Researcher: The target is a bacterial winged helix DNA-binding domain-containing protein: MSNKEDIQFDYKELDDVIHARIRLAIMTILLTRGQTDFKTLKLKTNTTDGNLSTHLRKLENAKYIIVEKSFLNRKPITIYFVSDIGKKAYAIYLKRLEDLVSLNI

The starting design is a 75-residue minibinder: GSSSSSSRSARMARIKARIFKLLRKLDEAEARRRLGDEDDDDDDEEFMIEFLEELKEILRDAFRFLEKFADDDDD

How does it sit on the target?

Modeller: Every structure and binding effect here is computed, not measured. Two binder helices form the interface. The first runs from target Leu31, Thr32 and Arg33 along a largely nonpolar strip that includes Leu94, Leu97, Val101 and Ile105. The second shares that strip, covers the target surface from His19 to Ile29, and forms salt bridges with target Arg21 and Arg33.

Researcher: Binder Phe47 rests against target Phe9. How's binding affected by Phe47Leu?

Modeller: It isn't, really, in the prediction, so Phe47 stays. Leucine finds no lasting contact, which suggests that the contact with target Phe9 contributes little.

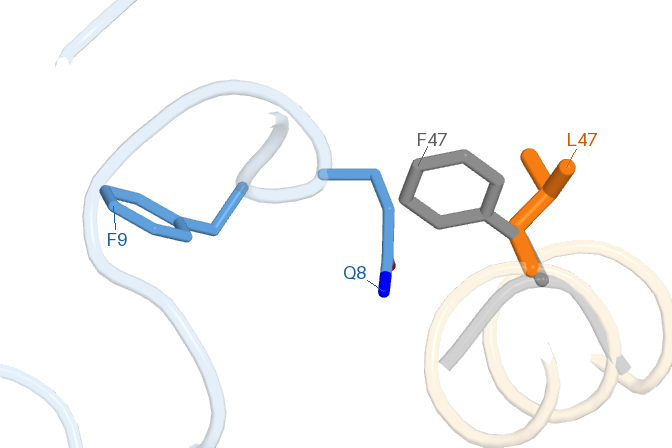
Phe47Leu beside target Gln8 and Phe9, with the old side chain gray, the new one orange and target residues blue. These views use one predicted model apiece and draw its polar contacts as dashes; a bond that most other predictions lack is treated as absent in the text.

Researcher: Binder Arg8 touches target Arg33 and hydrogen-bonds to its backbone, binder Leu22 meets target Leu97, Glu98 and Val101, and binder Arg32 grazes target Ile105. What's the verdict on Arg8Gln, Leu22Lys and Arg32Tyr together?

Modeller: Unfavourable, with far weaker predicted binding. The mutant can't be placed reliably on the target. A lysine charge on the nonpolar strip is a plausible cause, but any of the three mutations could contribute.

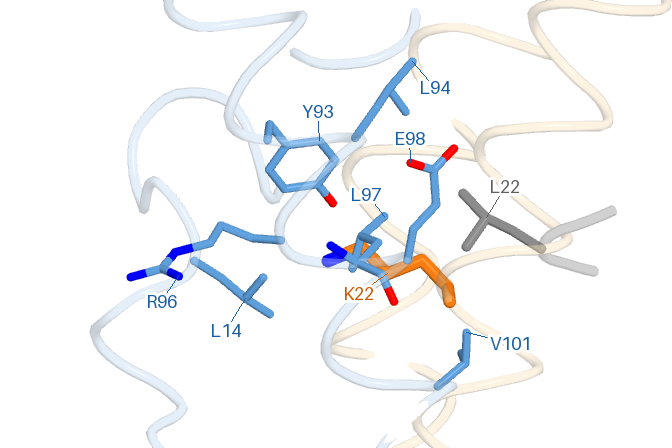
Leu22Lys, overlaid on the earlier design's pose, near target Leu94, Leu97, Glu98 and Val101.

Researcher: Binder Phe69 lies against target Ile29 and Lys44. Does binding rise after Phe69Met?

Modeller: No, it's predicted to stay flat, and the mutation isn't kept. Methionine reaches the same two residues, so an aromatic ring seems unnecessary here.

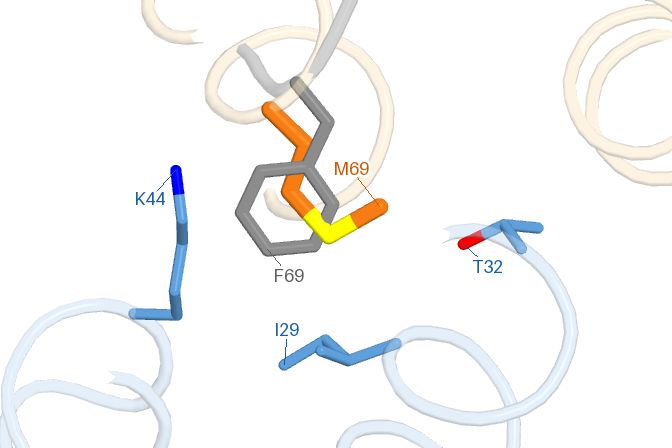
Phe69Met with target Ile29, Thr32 and Lys44.

Researcher: Binder Leu22 sits on the strip, and binder Asp61 forms a salt bridge with target Arg21. How's binding affected by Leu22Trp with Asp61Asn?

Modeller: Very negatively, by prediction, and no dependable bound arrangement emerges. Tryptophan may be too bulky for the site, while asparagine gives up the charge pairing. Their effects can't be separated.

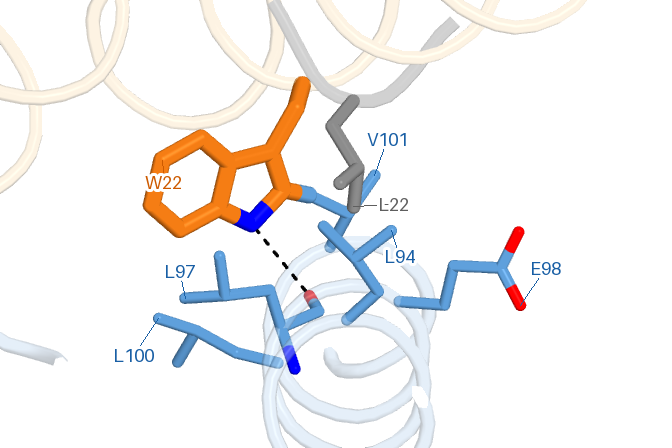
Leu22Trp among target Leu94, Leu97, Glu98, Leu100 and Val101.

Researcher: Binder Asp44 has no consistent partner on the target. What's the verdict on Asp44Ala?

Modeller: Neutral. Computed binding is about unchanged, so the starting design stands. Alanine has no partner either, which may explain the tolerance, although binder Arg11 loses its hydrogen bond to the backbone of target Leu31.

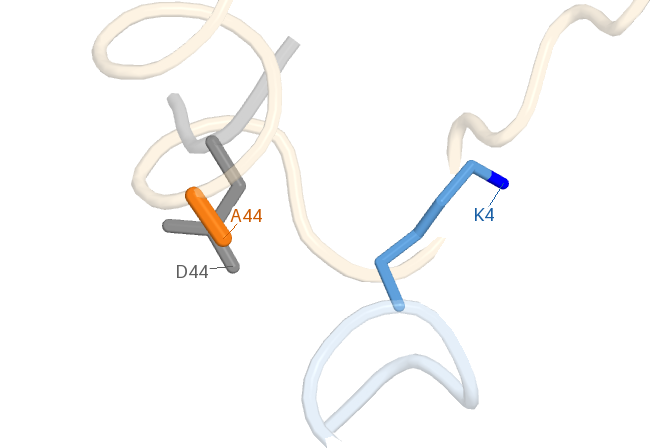
Asp44Ala with target Lys4.

Researcher: Binder Leu22 touches target Leu97, Glu98 and Val101, whereas binder Asp72 makes no stable contact. Does binding rise after Leu22Ile with Asp72Glu?

Modeller: Yes, predicted binding rises, making this the best design so far. Binder Ile22 touches target Leu97 and Glu98, binder Glu72 has no regular partner, and binder Phe51 loses target Phe9. Isoleucine's shape may suit the strip, but the contacts don't explain the gain or single out either mutation.

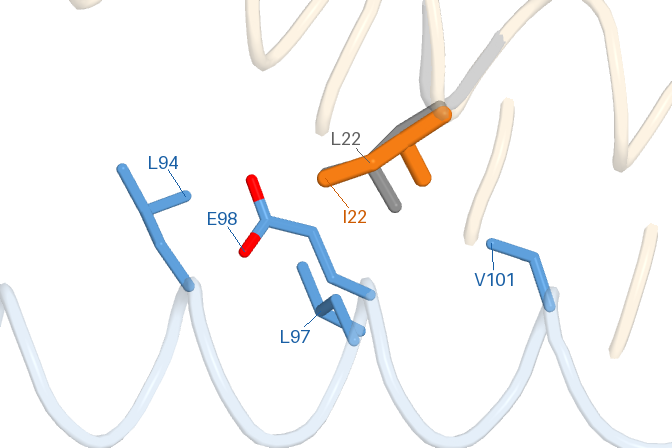
Leu22Ile with target Leu94, Leu97, Glu98 and Val101.

Researcher: In that design, binder Leu26 leans on target Val101. How's binding affected by Leu26Ile?

Modeller: Negatively, with a large predicted drop. Isoleucine still meets target Val101, but binder Ala29 loses target Ile105. Binder Lys21 gains a salt bridge with target Glu98, and binder Ile22 reaches target Leu94. Branching nearer the backbone may shift how the helix sits, at a cost these new contacts don't repay.

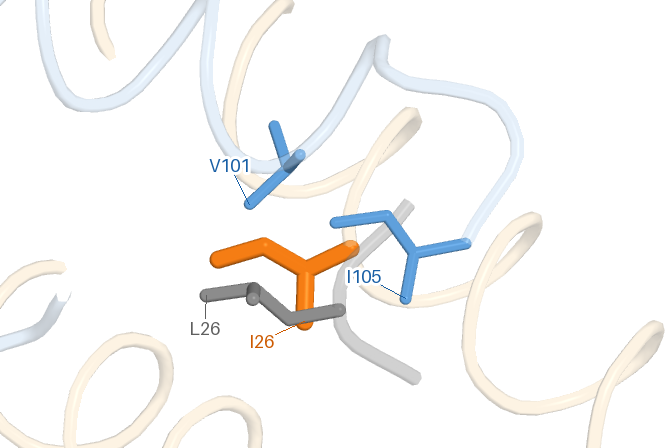
Leu26Ile with target Val101 and Ile105.

Researcher: Binder Phe65 now contacts target Ala25, Ile29 and Lys44. What's the verdict on Phe65Leu?

Modeller: Favourable: modelled binding improves, and Leu65 is carried forward. It touches the same three residues, so a smaller nonpolar side chain probably fits this patch more comfortably than the ring.

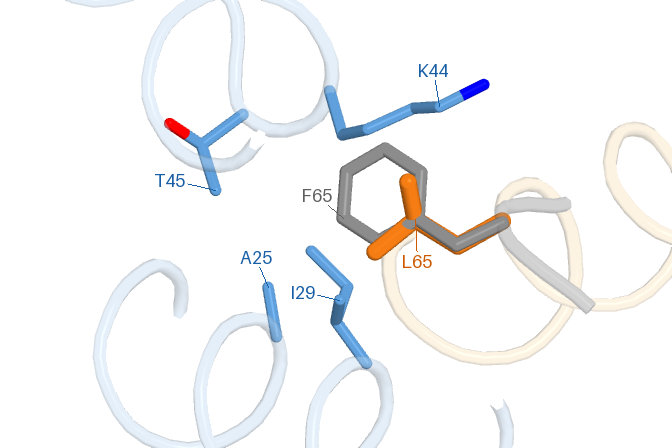
Phe65Leu with target Ala25, Ile29, Lys44 and Thr45.

Researcher: Binder Asp73 forms a salt bridge with target Arg33. Tell me whether binding rises after Asp73Asn.

Modeller: No, it stays flat in the prediction, and Asp73 remains. Asparagine holds no lasting contact, so that bridge appears to add little, as is common for charge pairs exposed to water.

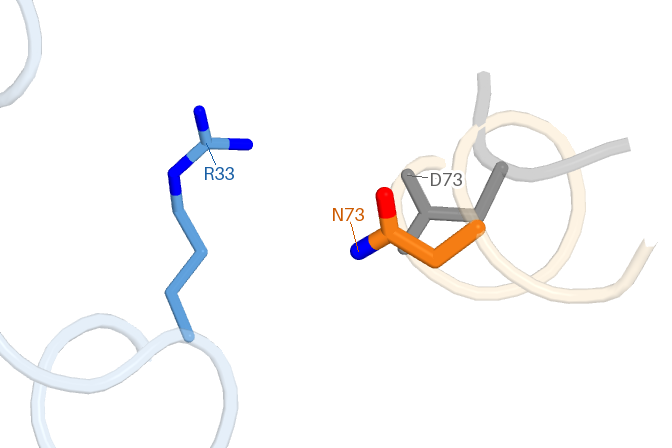
Asp73Asn with target Arg33.

Researcher: Binder Leu66 covers target Thr28 and Thr32, and binder Phe69 now meets target Ile29, Arg33 and Lys44. How's binding affected by Leu66Met with Phe69Tyr?

Modeller: Negatively: it's predicted to weaken. Target Thr32 now touches the tyrosine instead of binder position 66. Binder Ile19 gains target Leu94, but binder Leu65 loses target Lys44, and binder Arg11 gives up its backbone hydrogen bond and approaches target Lys87. Altered packing and charge repulsion may both matter, with neither mutation clearly responsible.

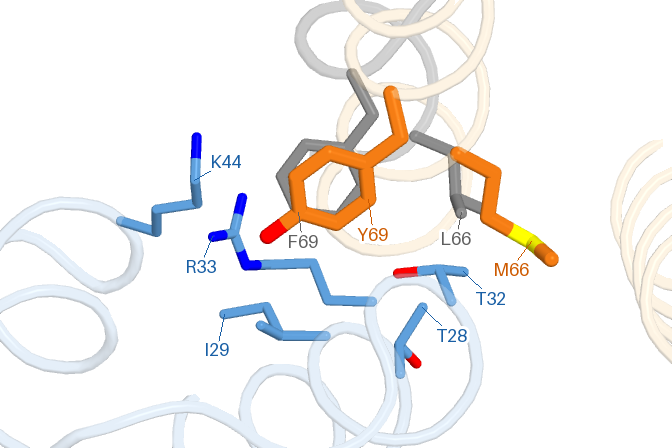
Leu66Met and Phe69Tyr with target Thr28, Ile29, Thr32, Arg33 and Lys44.

Researcher: Binder Ala29 touches target Ile105, binder Phe51 meets target Tyr11 and Leu100, and binder Leu66 covers those two threonines. What's the verdict on Ala29Trp, Phe51Met and Leu66Tyr?

Modeller: Unfavourable, with much weaker computed binding and no trustworthy placement. Two larger side chains may crowd the interface, and losing the ring at binder position 51 could also hurt.

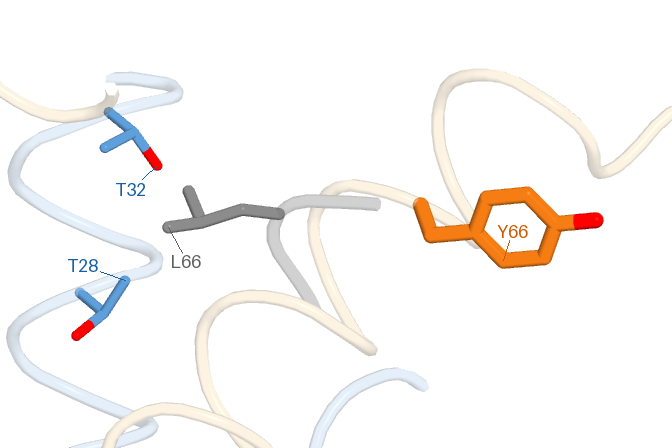
Leu66Tyr, overlaid on the earlier design's pose, with target Thr28 and Thr32.

Researcher: Binder Arg11 hydrogen-bonds to target Leu31, binder Arg18 lies on target Leu94 and pairs with target Glu98, and binder Leu65 meets target Ala25, Ile29 and Lys44. Does binding rise after Arg11Val, Arg18Tyr and Leu65Met?

Modeller: No, it's predicted to fall sharply, leaving the bound arrangement uncertain. Losing both arginines' polar interactions could explain that, though methionine may share the blame.

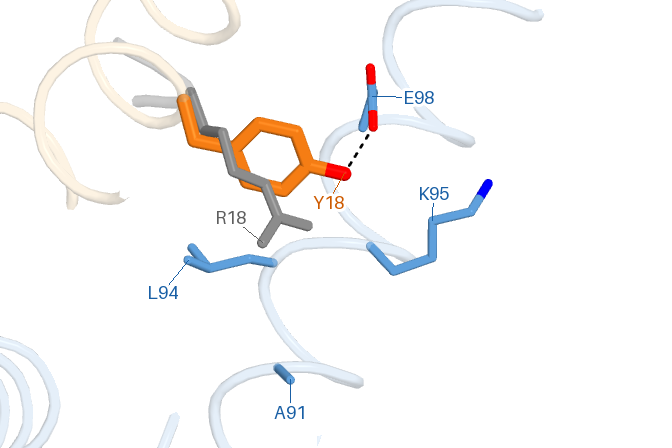
Arg18Tyr with target Ala91, Leu94, Lys95 and Glu98.

Researcher: Binder Leu55 sits against target Leu97. How's binding affected by Leu55His?

Modeller: Very negatively, according to the prediction. This mutation alone leaves the binder without a reliable placement. Histidine's polar ring probably suits this hydrophobic site poorly.

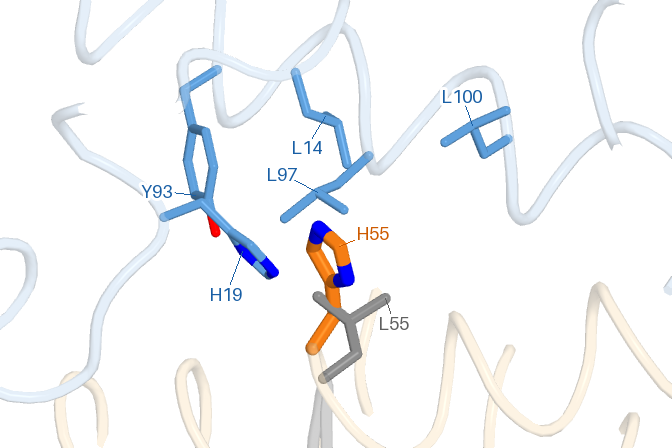
Leu55His among target Leu14, His19, Tyr93, Leu97 and Leu100.

Researcher: Binder Leu65 still rests on target Ala25, Ile29 and Lys44. What's the verdict on Leu65Asn?

Modeller: Unfavourable, with far weaker binding expected. Asparagine only brushes those residues, although binder Met48 gains contact with target Ile105. A polar amide apparently can't replace leucine's nonpolar packing.

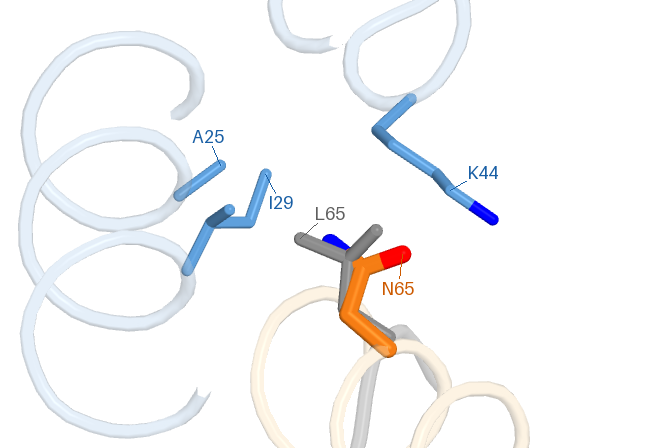
Leu65Asn with target Ala25, Ile29 and Lys44.

Researcher: Binder Ala62 is now next to target Leu24 and Thr28. Tell me whether binding rises after Ala62Ser.

Modeller: Yes, it rises in the prediction, and Ser62 joins the best design so far. Serine keeps both contacts and hydrogen-bonds to the backbone of target Ala25, a likely source of the gain. Binder Asp61 also settles against target Arg21. Meanwhile binder Arg60 nears that same positive charge, and binder Leu55 and Ile58 lose target Leu97 and Leu24, respectively.

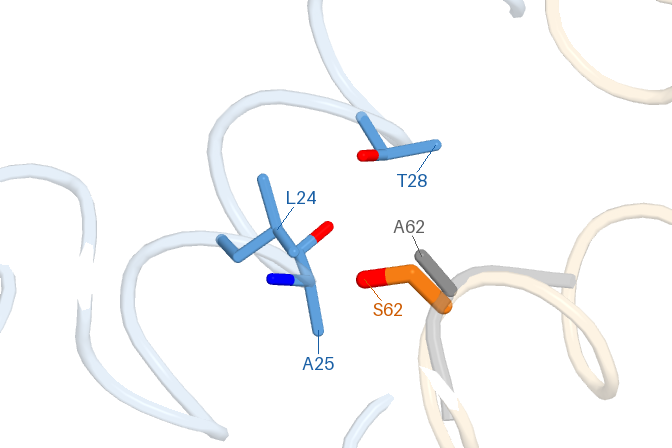
Ala62Ser with target Leu24, Ala25 and Thr28.

Researcher: Binder Glu30 has no regular contact, binder Asp61 pairs with target Arg21, and binder Phe69 touches target Ile29, Arg33 and Lys44. How's binding affected by Glu30Leu, Asp61Tyr and Phe69Met?

Modeller: Positively, by prediction, and all three are kept. The tyrosine trades the salt bridge for packing against target Arg21, Ile22 and Ala25 and a hydrogen bond to the backbone of target Thr45. The methionine retains target Arg33 and Lys44, while the leucine finds no partner. Among other shifts, binder Leu55 regains target Leu97, binder Arg60 leaves target Arg21, and binder Leu65 loses target Ile29. Tyrosine's broad contact is a plausible explanation, but no mutant isolates it.

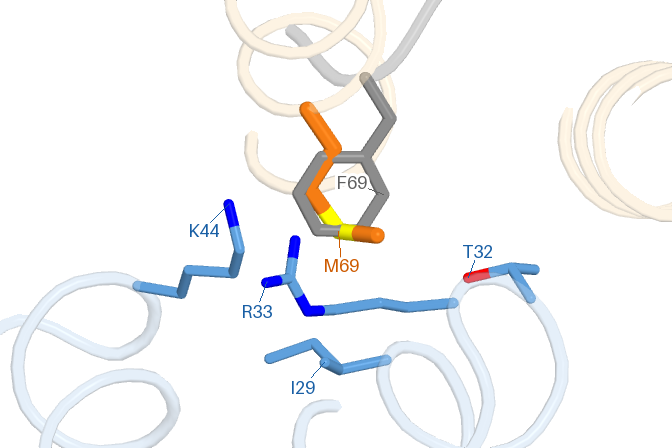
Phe69Met with target Ile29, Thr32, Arg33 and Lys44.

Researcher: Which design is best overall?

Modeller: That one, carrying Leu22Ile, Glu30Leu, Asp61Tyr, Ala62Ser, Phe65Leu, Phe69Met and Asp72Glu. It's predicted to bind far better than the start, with a confidently modelled interface in which binder Glu72 pairs with target Lys44. Its sequence is: GSSSSSSRSARMARIKARIFKILRKLDEALARRRLGDEDDDDDDEEFMIEFLEELKEILRYSFRLLEKMADEDDD

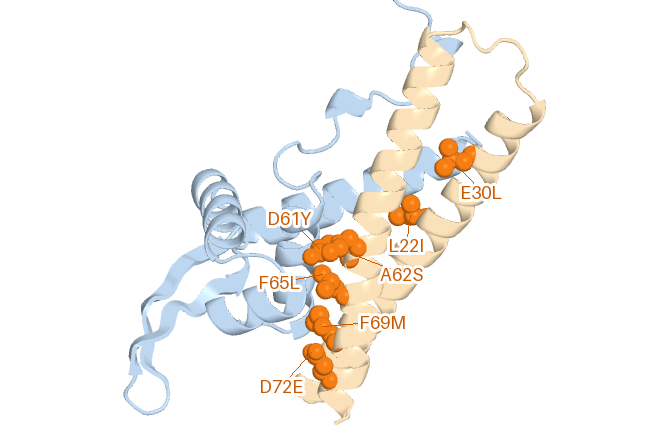
The whole final complex, with the target pale blue, the binder pale orange and side chains that differ from the start as orange spheres.

Researcher: What does this target want from a binder?

Modeller: The predictions favour closely fitted nonpolar side chains. Binder Ile22, Leu26, Leu55 and Leu59 cover the strip around target Leu97 and Val101, with binder Phe51 alongside. Binder Ile58, Leu65 and Leu66 follow the target surface from His19 to Thr32. Single mutations give the clearest preferences: leucine at binder positions 26, 55 and 65, and serine at 62.

Hydrogen bonds to the target's backbone come from that serine and from binder Arg8, Arg11, Arg33 and Tyr61, while binder Arg18 and Glu57 supply salt bridges, though only the serine's benefit is isolated. Binder positions 44, 47, 69 and 73 each tolerate a mutation.

The predictions argue against polar replacements at binder positions 55 and 65, and against isoleucine at 26. Less certainly, since those mutations come in combinations, they also discourage charge or extra bulk at 22, large rings at 29 and 66, and removing the arginines at 11 and 18.